# Reshaping a nanobody against TehB

A phenylalanine on one strand of the tellurite resistance protein TehB, from Enterobacteriaceae, lies beneath this nanobody's long CDR3 loop. The surrounding site mixes hydrophobic patches with arginines. All structures and binding effects here are computed rather than measured, and they may be mistaken.

Target sequence: MLRIPENFVHSRSTPFWNQDTAPKALFTHHNTKAHVYGRLSVMQGAVRYFGFPDGDATEPDVEVVIEAGSFGISPPQKWHRIEPVDRRYLFQYRFLRRSRCHP

Starting nanobody: QVQLQESGGGLVQAGGSLRLSCAASERLSEIDWVGWFRQGPGKEREFAAAIILEGGTTYYADSVKGRFTISRDNDKNTVYLQMNSLKPDDTAVYYCAAELLSPTRSQPFLVATPYWGQGTQVTVSS

Modelled complex:
């Protein structure tokens, strides 16, 4: 699916992180749980996203640059890491999860 | 879908002030963040200011910190950028952008664009 399904709703947003506040774990391999999408919004600088076919892979199967004023989508369970392109940056993660009771 | 309409640009002398408005076609409670970006002559578009609408946390680029203030009026579905102590280097087209909380927008690839306004020209003369 190229879009976040309609039955997913906002769960949590992080603060916007800069070069002084970003957790280092974002720059190492990680993933989201099943049924959780991540959305990465970049305000300043650019951020490179590397996607991996599994948690043990050393070679990415996806590499994209997310520029300021854009956002990226990380599907559930996709192993990935990010890497800042610029010294100064500002970005946020948002997490969306499947609604258990959807009218 | 959200439409964003900027207004308030114009010609002002250095040291002057302007207030830009970004009117949204959706309630601000449907929006995650609103940001202001600007593009000066011959320059790349750059971040100026942003607000996360839940909680009201604000963020500023170093070049405008202390001079620009982002705010909102929920009743008018509008976000403002108050620009004080303007300098010739602030001359640019100013754009507002927003992301909705709703996840229903089509995403053809991993990377997507927020909703953008059409821009408003700010010209600061010496």
């Amino acid at each position: 699916m190229l879009r976040i399904p309609e039955n997913f709703v906002h769960s949590r947003s992080t603060p916007f992180w800069n070069q002084d506040t970003a957790p280092k774990a974002l720059f190492t391999h990680h993933n989201t749980k099943a049924h959780v999408y991540g959305r990465l919004s970049v305000m300043q600088g650019a951020v490179r996203y590397f996607g991996f076919p599994d948690g043990d892979a050393t070679e990415p199967d996806v590499e994209v640059v997310i520029e300021a004023g854009s956002f990226g989508i990380s599907p559930p369970q996709k192993w990935h890491r990010i890497e800042p392109v610029d010294r100064r940056y500002l970005f946020q993660y948002r997490f969306l999860r499947r609604s258990r009771c959807h009218p | 879908q959200v439409q964003l309409q900027e207004s308030g640009g114009g010609l002002v002398q250095a040291g002057g002030s302007l207030r830009l408005s970004c009117a949204a076609s959706e309630r601000l409670s449907e929006i995650d963040w609103v940001g202001w970006f600007r593009q000066g002559p011959g320059k790349e578009r750059e971040f100026a200011a942003a607000i996360i609408l839940e909680g009201g946390t604000t963020y500023y680029a170093d070049s405008v910190k202390g001079r620009f203030t982002i705010s909102r009026d929920n009743d008018k579905n509008t976000v403002y950028l108050q620009m004080n102590s303007l300098k010739p280097d602030d001359t640019a087209v100013y754009y507002c952008a927003a992301e909705l909380l709703s996840p229903t927008r089509s995403q053809p690839f991993l990377v997507a664009t927020p909703y953008w306004g059409q821009g408003t020209q700010v010209t600061v003369s010496s």

Numbering runs sequentially along each chain, with no antibody scheme. Residues belong to the binder unless marked as the target's. At the start, CDR3 pairs its backbone with target F71 and I73, while W33, F37, F47, I52 and Y59 cover the patch around target F16, M43 and L90. Each mutant is built on the running best and replaces it only by scoring higher.

## 1. Y59->F/A112->I

In CDR2, Y59 hydrogen-bonds to the backbone of target F16 and rests on target F16 and L90. In CDR3, A112 lies against target F71 and pairs with its backbone. What happens when both become more hydrophobic?

The mutant scores far below the start. No reliable pose emerges, so the missing hydroxyl and crowding at 112 are only possible explanations.

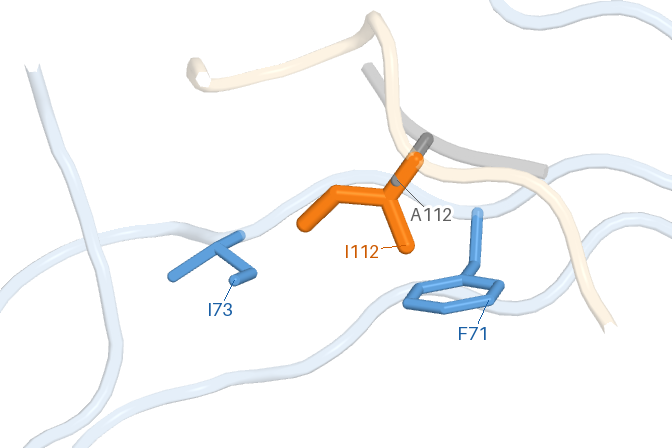
A112->I is shown with the old side chain in gray, the new one in orange, and target F71 and I73 in blue. Throughout, dashed lines are the polar contacts of just the one model drawn; some don't hold up in repeat predictions, and the text doesn't count them.

## 2. Y59->K/S106->A

Y59 lays its ring on target F16 and L90, while S106 in CDR3 only grazes target R3. How do lysine and alanine fare?

They are disfavored by the calculation. The pose is too uncertain to interpret, though removing an aromatic ring from a hydrophobic patch is a plausible cost.

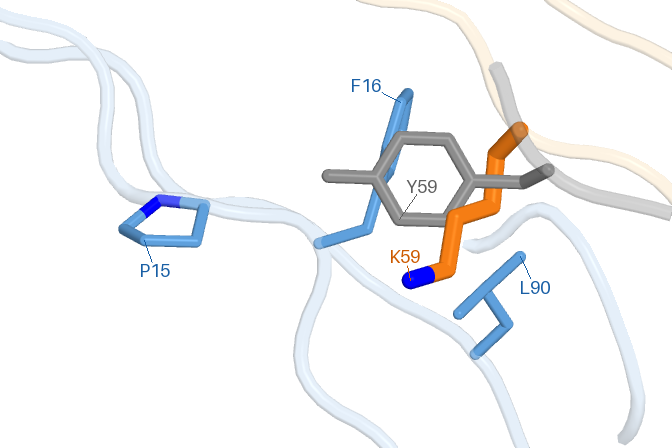
Y59->K is shown with target P15, F16 and L90.

## 3. P108->N/A112->G

P108 in CDR3 brushes target L2, and the methyl group of A112 meets target F71. What follows from two more flexible residues?

Predicted affinity is higher, and this mutant becomes the running best. G112 keeps the backbone bond to target F71, although it and P114 no longer pack there. N108 finds no lasting partner, and R105 now leans on target R3. The loop may settle more comfortably, but neither replacement can take the credit alone.

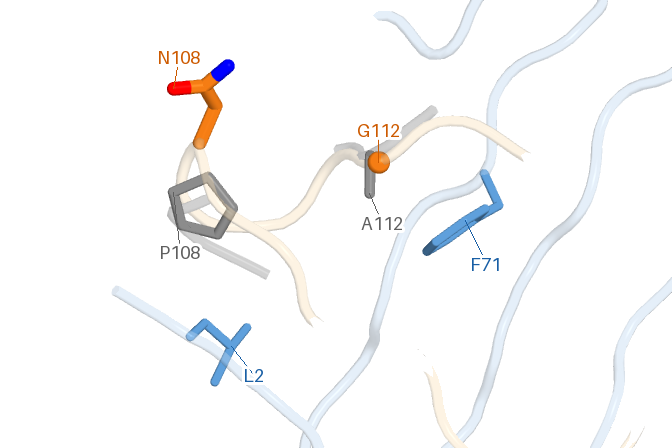
A112->G and P108->N appear with target L2 and F71.

## 4. L101->V/T104->S/G112->L

Within CDR3, L101 rests on target H10, T104 skims target I4, R39, F71 and I73, and G112 bonds to the target F71 backbone. What if the first two shrink and the third grows?

The mutant underperforms in silico by a wide margin. V101 preserves its contacts, S104 grazes target R39, and L112 adds packing on target F71 and I73, while R105 loses its packing on target R3. These contacts do not readily explain so large a drop.

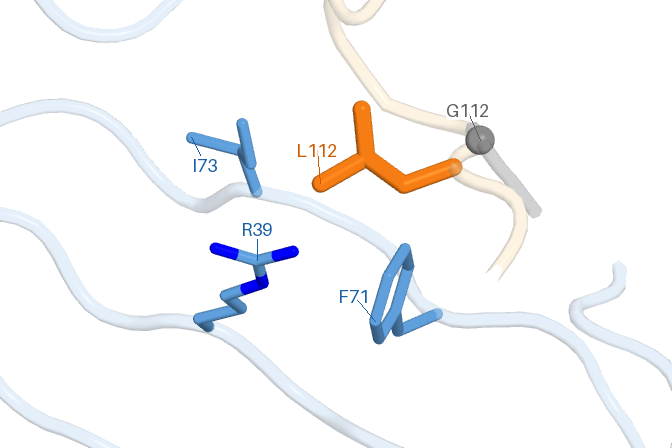
G112->L is shown with target R39, F71 and I73.

## 5. D32->E/L100->F/L101->N

D32 in CDR1 forms a salt bridge with target R94 and a hydrogen bond with target S13. The L100 backbone bonds to target R39 and R94, and L101 engages target H10 and R94. How does replacing all three turn out?

The result scores below the running best. E32 reaches target Q92 but loses the salt bridge, F100 bonds only to target R94, and N101 makes little contact. These losses may outweigh gains elsewhere, including a bridge from E99 to target R94.

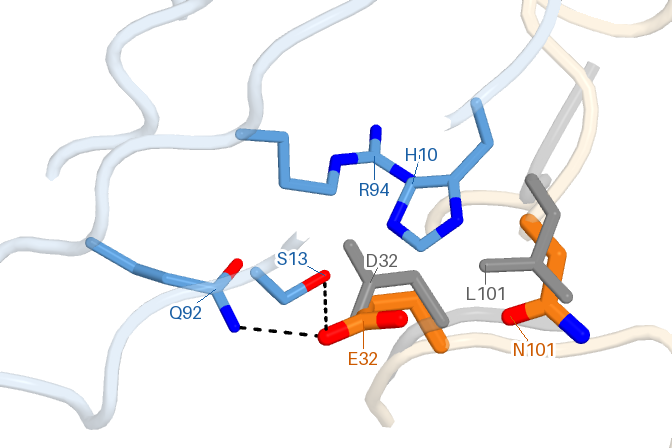
D32->E and L101->N appear with target H10, S13, Q92 and R94.

## 6. Y59->I/G112->F

Y59 engages target F16 and L90, while G112 meets target F71 through its backbone alone. What comes of removing one aromatic ring and adding another?

Predicted affinity is much lower. I59 still touches target F16 but loses the hydrogen bond and the contact with target L90. F112 packs against target F71 and I73, yet L101 loses its backbone bond to target R94, suggesting that the added bulk disturbs the loop.

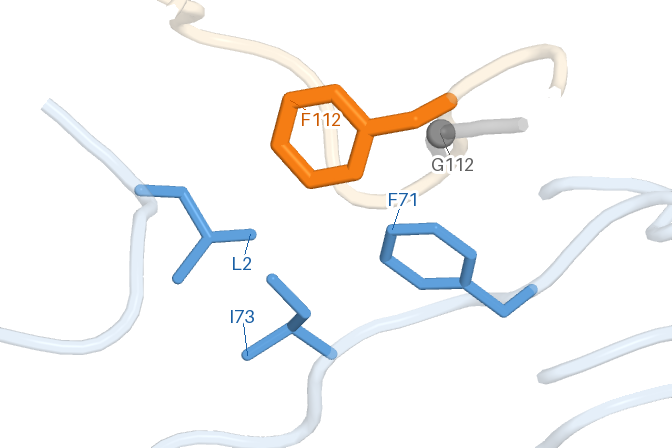
G112->F is shown with target L2, F71 and I73.

## 7. W33->Q/A50->S/L101->R

W33 in CDR1 covers target F16 and M43, A50 in CDR2 just reaches target F16, and L101 sits on target H10. How are polar side chains received here?

The calculation strongly disfavors them and yields no dependable pose. Losing the tryptophan's broad surface could matter, as could placing an arginine near target R94.

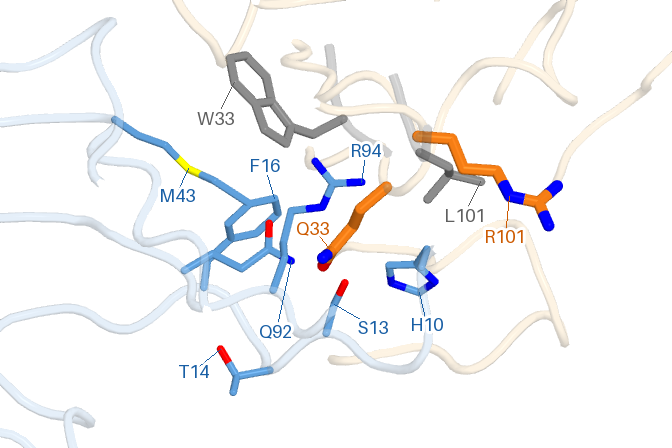
W33->Q and L101->R appear with target residues including H10, F16, M43 and R94.

## 8. L101->W/S102->D/F109->D

In CDR3, L101 and S102 both make backbone bonds to target R94, and F109 lightly touches target L2. What do a larger ring and two acids do?

The mutant is predicted to bind worse. W101 retains the packing on target H10 and D109 meets target M1, but neither W101 nor D102 bonds to target R94. That lost anchoring is a likely cost.

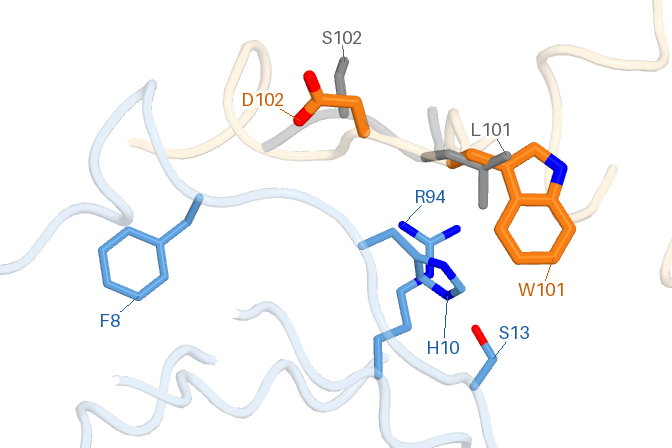
L101->W and S102->D appear with target F8, H10, S13 and R94.

## 9. L101->T/G112->P

L101 contacts target H10 and R94, and G112 pairs with the target F71 backbone. How do threonine and proline compare?

They score far below the running best. T101 hardly reaches its former partners, and P112 merely brushes target S70. Proline has no amide hydrogen and restricts backbone shape, which probably explains the lost pairing.

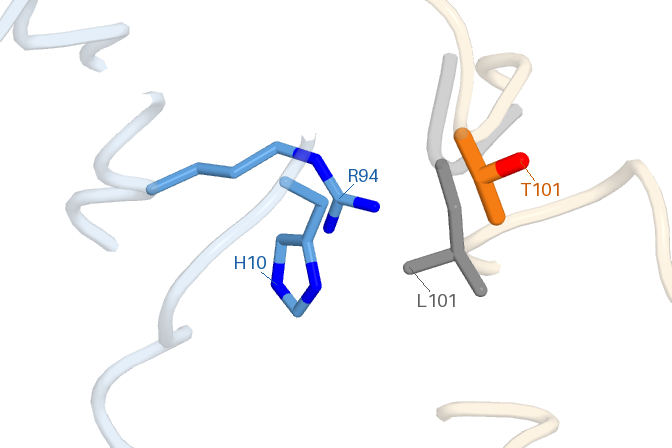
L101->T is shown with target H10 and R94.

## 10. D32->P/F109->Y/P114->I

D32 bonds to target S13 and R94, F109 skims target L2, and P114, late in CDR3, rests on target G69. What is the effect of changing these scattered positions?

The mutant underperforms in silico. I114 gains a backbone bond to target G69 and packing on target S70, while Y109 stays peripheral. P32 touches target R94 without the aspartate's polar bonds, and F37, F47 and I52 each lose some packing, perhaps outweighing the gains.

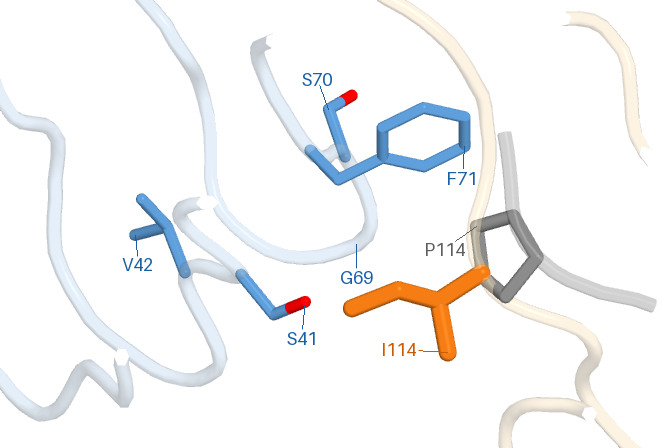
P114->I is shown with target S41, V42, G69, S70 and F71.

## 11. G112->I

G112 offers target F71 only a backbone hydrogen bond. What does a branched side chain do here on its own?

Predicted affinity falls steeply, and no trustworthy pose is found. This time the effect belongs to position 112 alone. The likely reason is that close backbone pairing leaves too little room for isoleucine, which may also account for mutant 1.

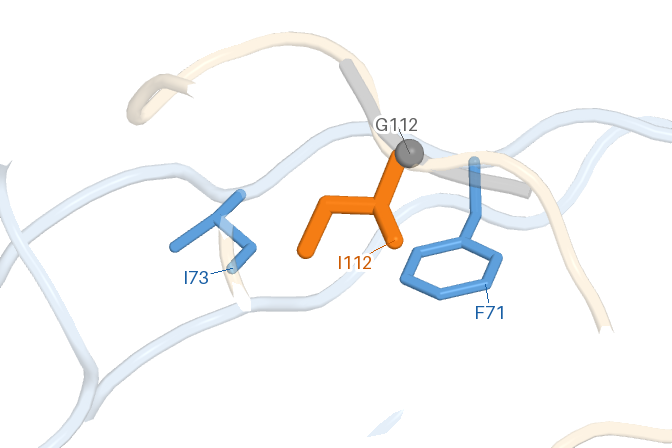
G112->I is shown with target F71 and I73.

## 12. R105->E/G112->L

R105 in CDR3 lies against the similarly charged target R3, and G112 pairs with target F71. How does a charge reversal combine with leucine?

The pair is heavily disfavored by the calculation. E105 bridges to target R3, E99 bridges to target R94, and L112 keeps its backbone bond while touching target I73. However, L101 loses its bond to target R94. As in mutant 4, leucine at 112 is a plausible source of strain.

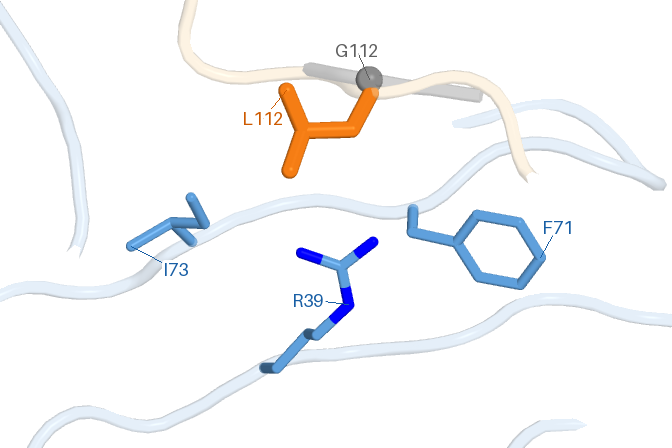
G112->L appears beside target R39, F71 and I73.

## 13. S102->D/G112->M

The S102 backbone bonds to target R94, and that of G112 to target F71. What happens with an acid and a flexible methionine?

The mutant is predicted to bind much worse. D102 has no persistent contact, while M112 keeps the pairing and lies across target F71 and I73. Even a pliable side chain may be too large here, although the lost bond at 102 could contribute.

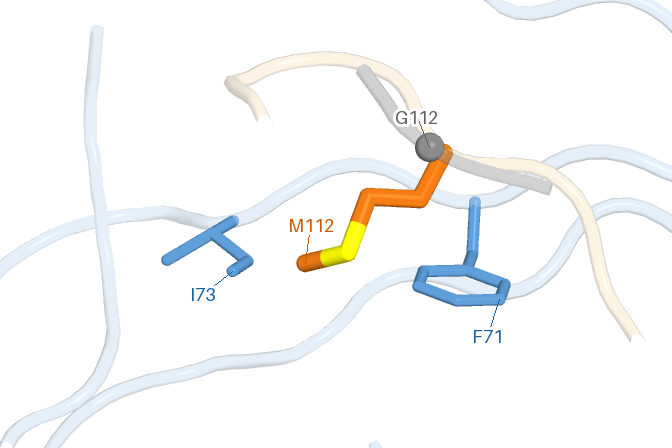
G112->M is shown with target F71 and I73.

## 14. E99->D

E99, at the start of CDR3, forms a salt bridge with target R39, hydrogen-bonds to target S41 and touches target F71. What does shortening it by one carbon do?

The mutant outperforms the running best in silico and takes its place. D99 gives up target S41 and F71 but bridges both target R39 and R94, and D32 gains packing on target R94. The shorter acid seems better placed between the arginines.

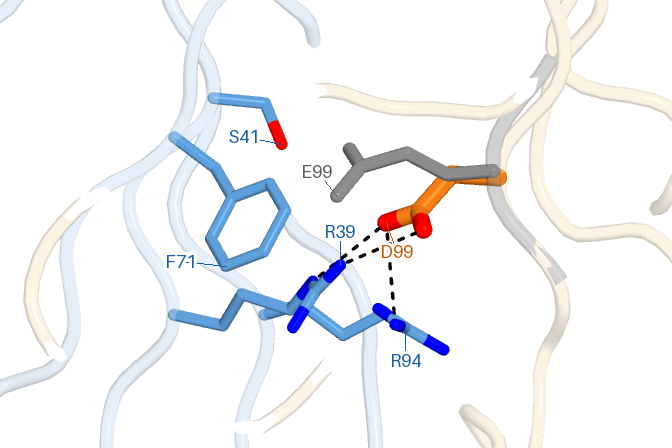
E99->D is shown with target R39, S41, F71 and R94.

## 15. S102->D/G112->W

S102 now only grazes target R94, while G112 still pairs with target F71. How do aspartate and tryptophan fare in this setting?

They score far below the running best. D102 remains marginal, and the pose shifts: W112 presses on target F71 without the backbone bond, and L110 unpairs from target I73. The large ring probably pries the backbones apart, despite new contacts near the target's N-terminus.

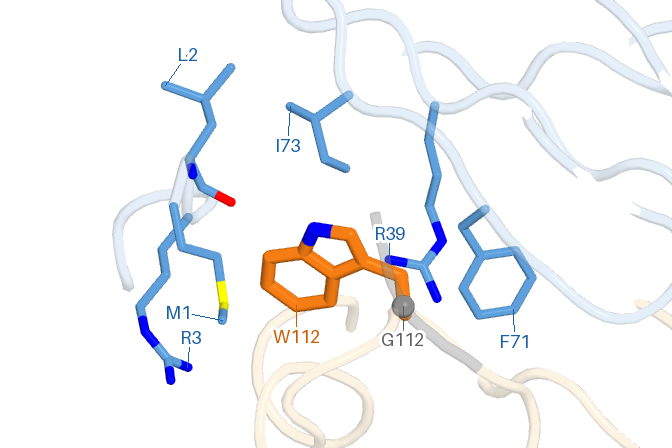
G112->W is shown with target M1, L2, R3, R39, F71 and I73.

## 16. D32->K/R105->D

D32 holds a salt bridge with target R94, whereas R105 sits near the positive target R3. What if both binder charges are reversed?

Predicted affinity is lower. K32 still contacts target S13 and R94 but cannot form the bridge, and D105 only brushes target R3 and I4. Every replacement tried at 32 has lost this bridge, which suggests that it matters.

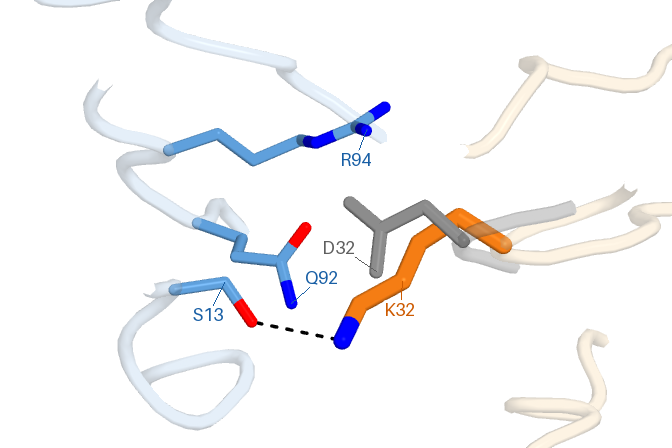
D32->K is shown with target S13, Q92 and R94.

## 17. I52->L/G112->F/T113->I

I52 in CDR2 rests on target P15 and F16. G112 pairs with target F71, and neighboring T113 skims the same strand. What do three hydrophobic replacements bring?

The mutant underperforms markedly in silico. L52 and I113 make only glancing contacts, and the pose moves. F112 touches target F71, but the backbone bonds to target F71 and I73 disappear, again pointing to excess bulk at 112.

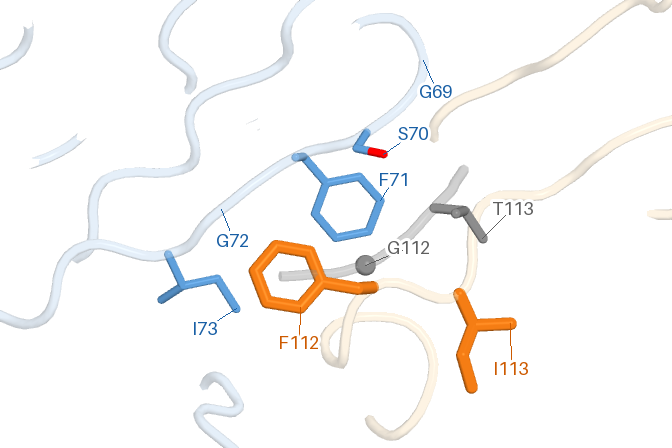
G112->F and T113->I appear with target G69 through I73.

## 18. P103->D/Q107->D/N108->Y

In the running best's CDR3, P103 lies on target L96, the Q107 backbone bonds to target R39, and N108 now engages target R3 and I4. How does the loop respond to two acids and a tyrosine?

The mutant is favored by the calculation and becomes the running best. D103 holds target R39 through a salt bridge, a backbone bond and packing, while D107 and Y108 make little or no contact. T104 pairs with the target I4 backbone, and D32 bonds to target Q92. The new charge pairing is a plausible reason, though no replacement is tested alone.

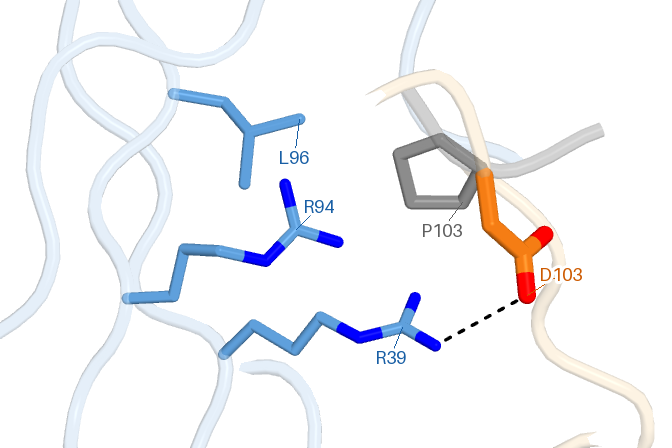
P103->D is shown with target R39, R94 and L96.

## The resulting design

The overall best is mutant 18, which scores far above the start. It carries E99->D/P103->D/Q107->D/P108->Y/A112->G, and its interface is modelled with confidence.

Final nanobody: QVQLQESGGGLVQAGGSLRLSCAASERLSEIDWVGWFRQGPGKEREFAAAIILEGGTTYYADSVKGRFTISRDNDKNTVYLQMNSLKPDDTAVYYCAADLLSDTRSDYFLVGTPYWGQGTQVTVSS

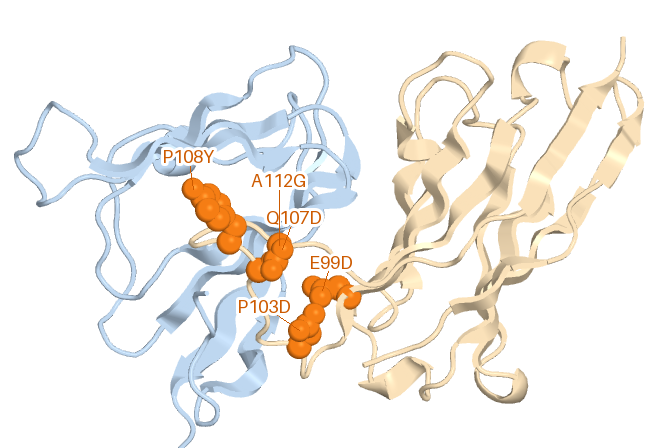
The whole final complex shows the target in pale blue, the binder in pale orange, and side chains that differ from the start as orange spheres.

## What TehB wants from a binder

The predictions favor close backbone pairing of binder positions 110 and 112 with target I73 and F71, and glycine at 112. Every mutant with isoleucine, leucine, methionine, phenylalanine, tryptophan or proline there scores far lower, even when it gains packing, although only isoleucine is tested alone.

They also favor short acids facing the target's arginines: D32 at target R94, D103 at target R39, and D99 between the two. The evidence is cleanest for D99. Placement appears to matter more than overall charge, since every mutant containing S102->D is disfavored.

The hydrophobic patch around target F16, M43 and L90 stays covered by W33, F37, F47, I52 and Y59, with the tyrosine supplying a hydrogen bond as well as a ring. L101 adds packing on target H10 and a backbone bond to target R94. Replacements at 33, 52, 59 and 101 occur only in combinations, but all those combinations score lower. The predictions therefore favor keeping these side chains, preserving the salt bridge at 32, and above all avoiding bulk at 112.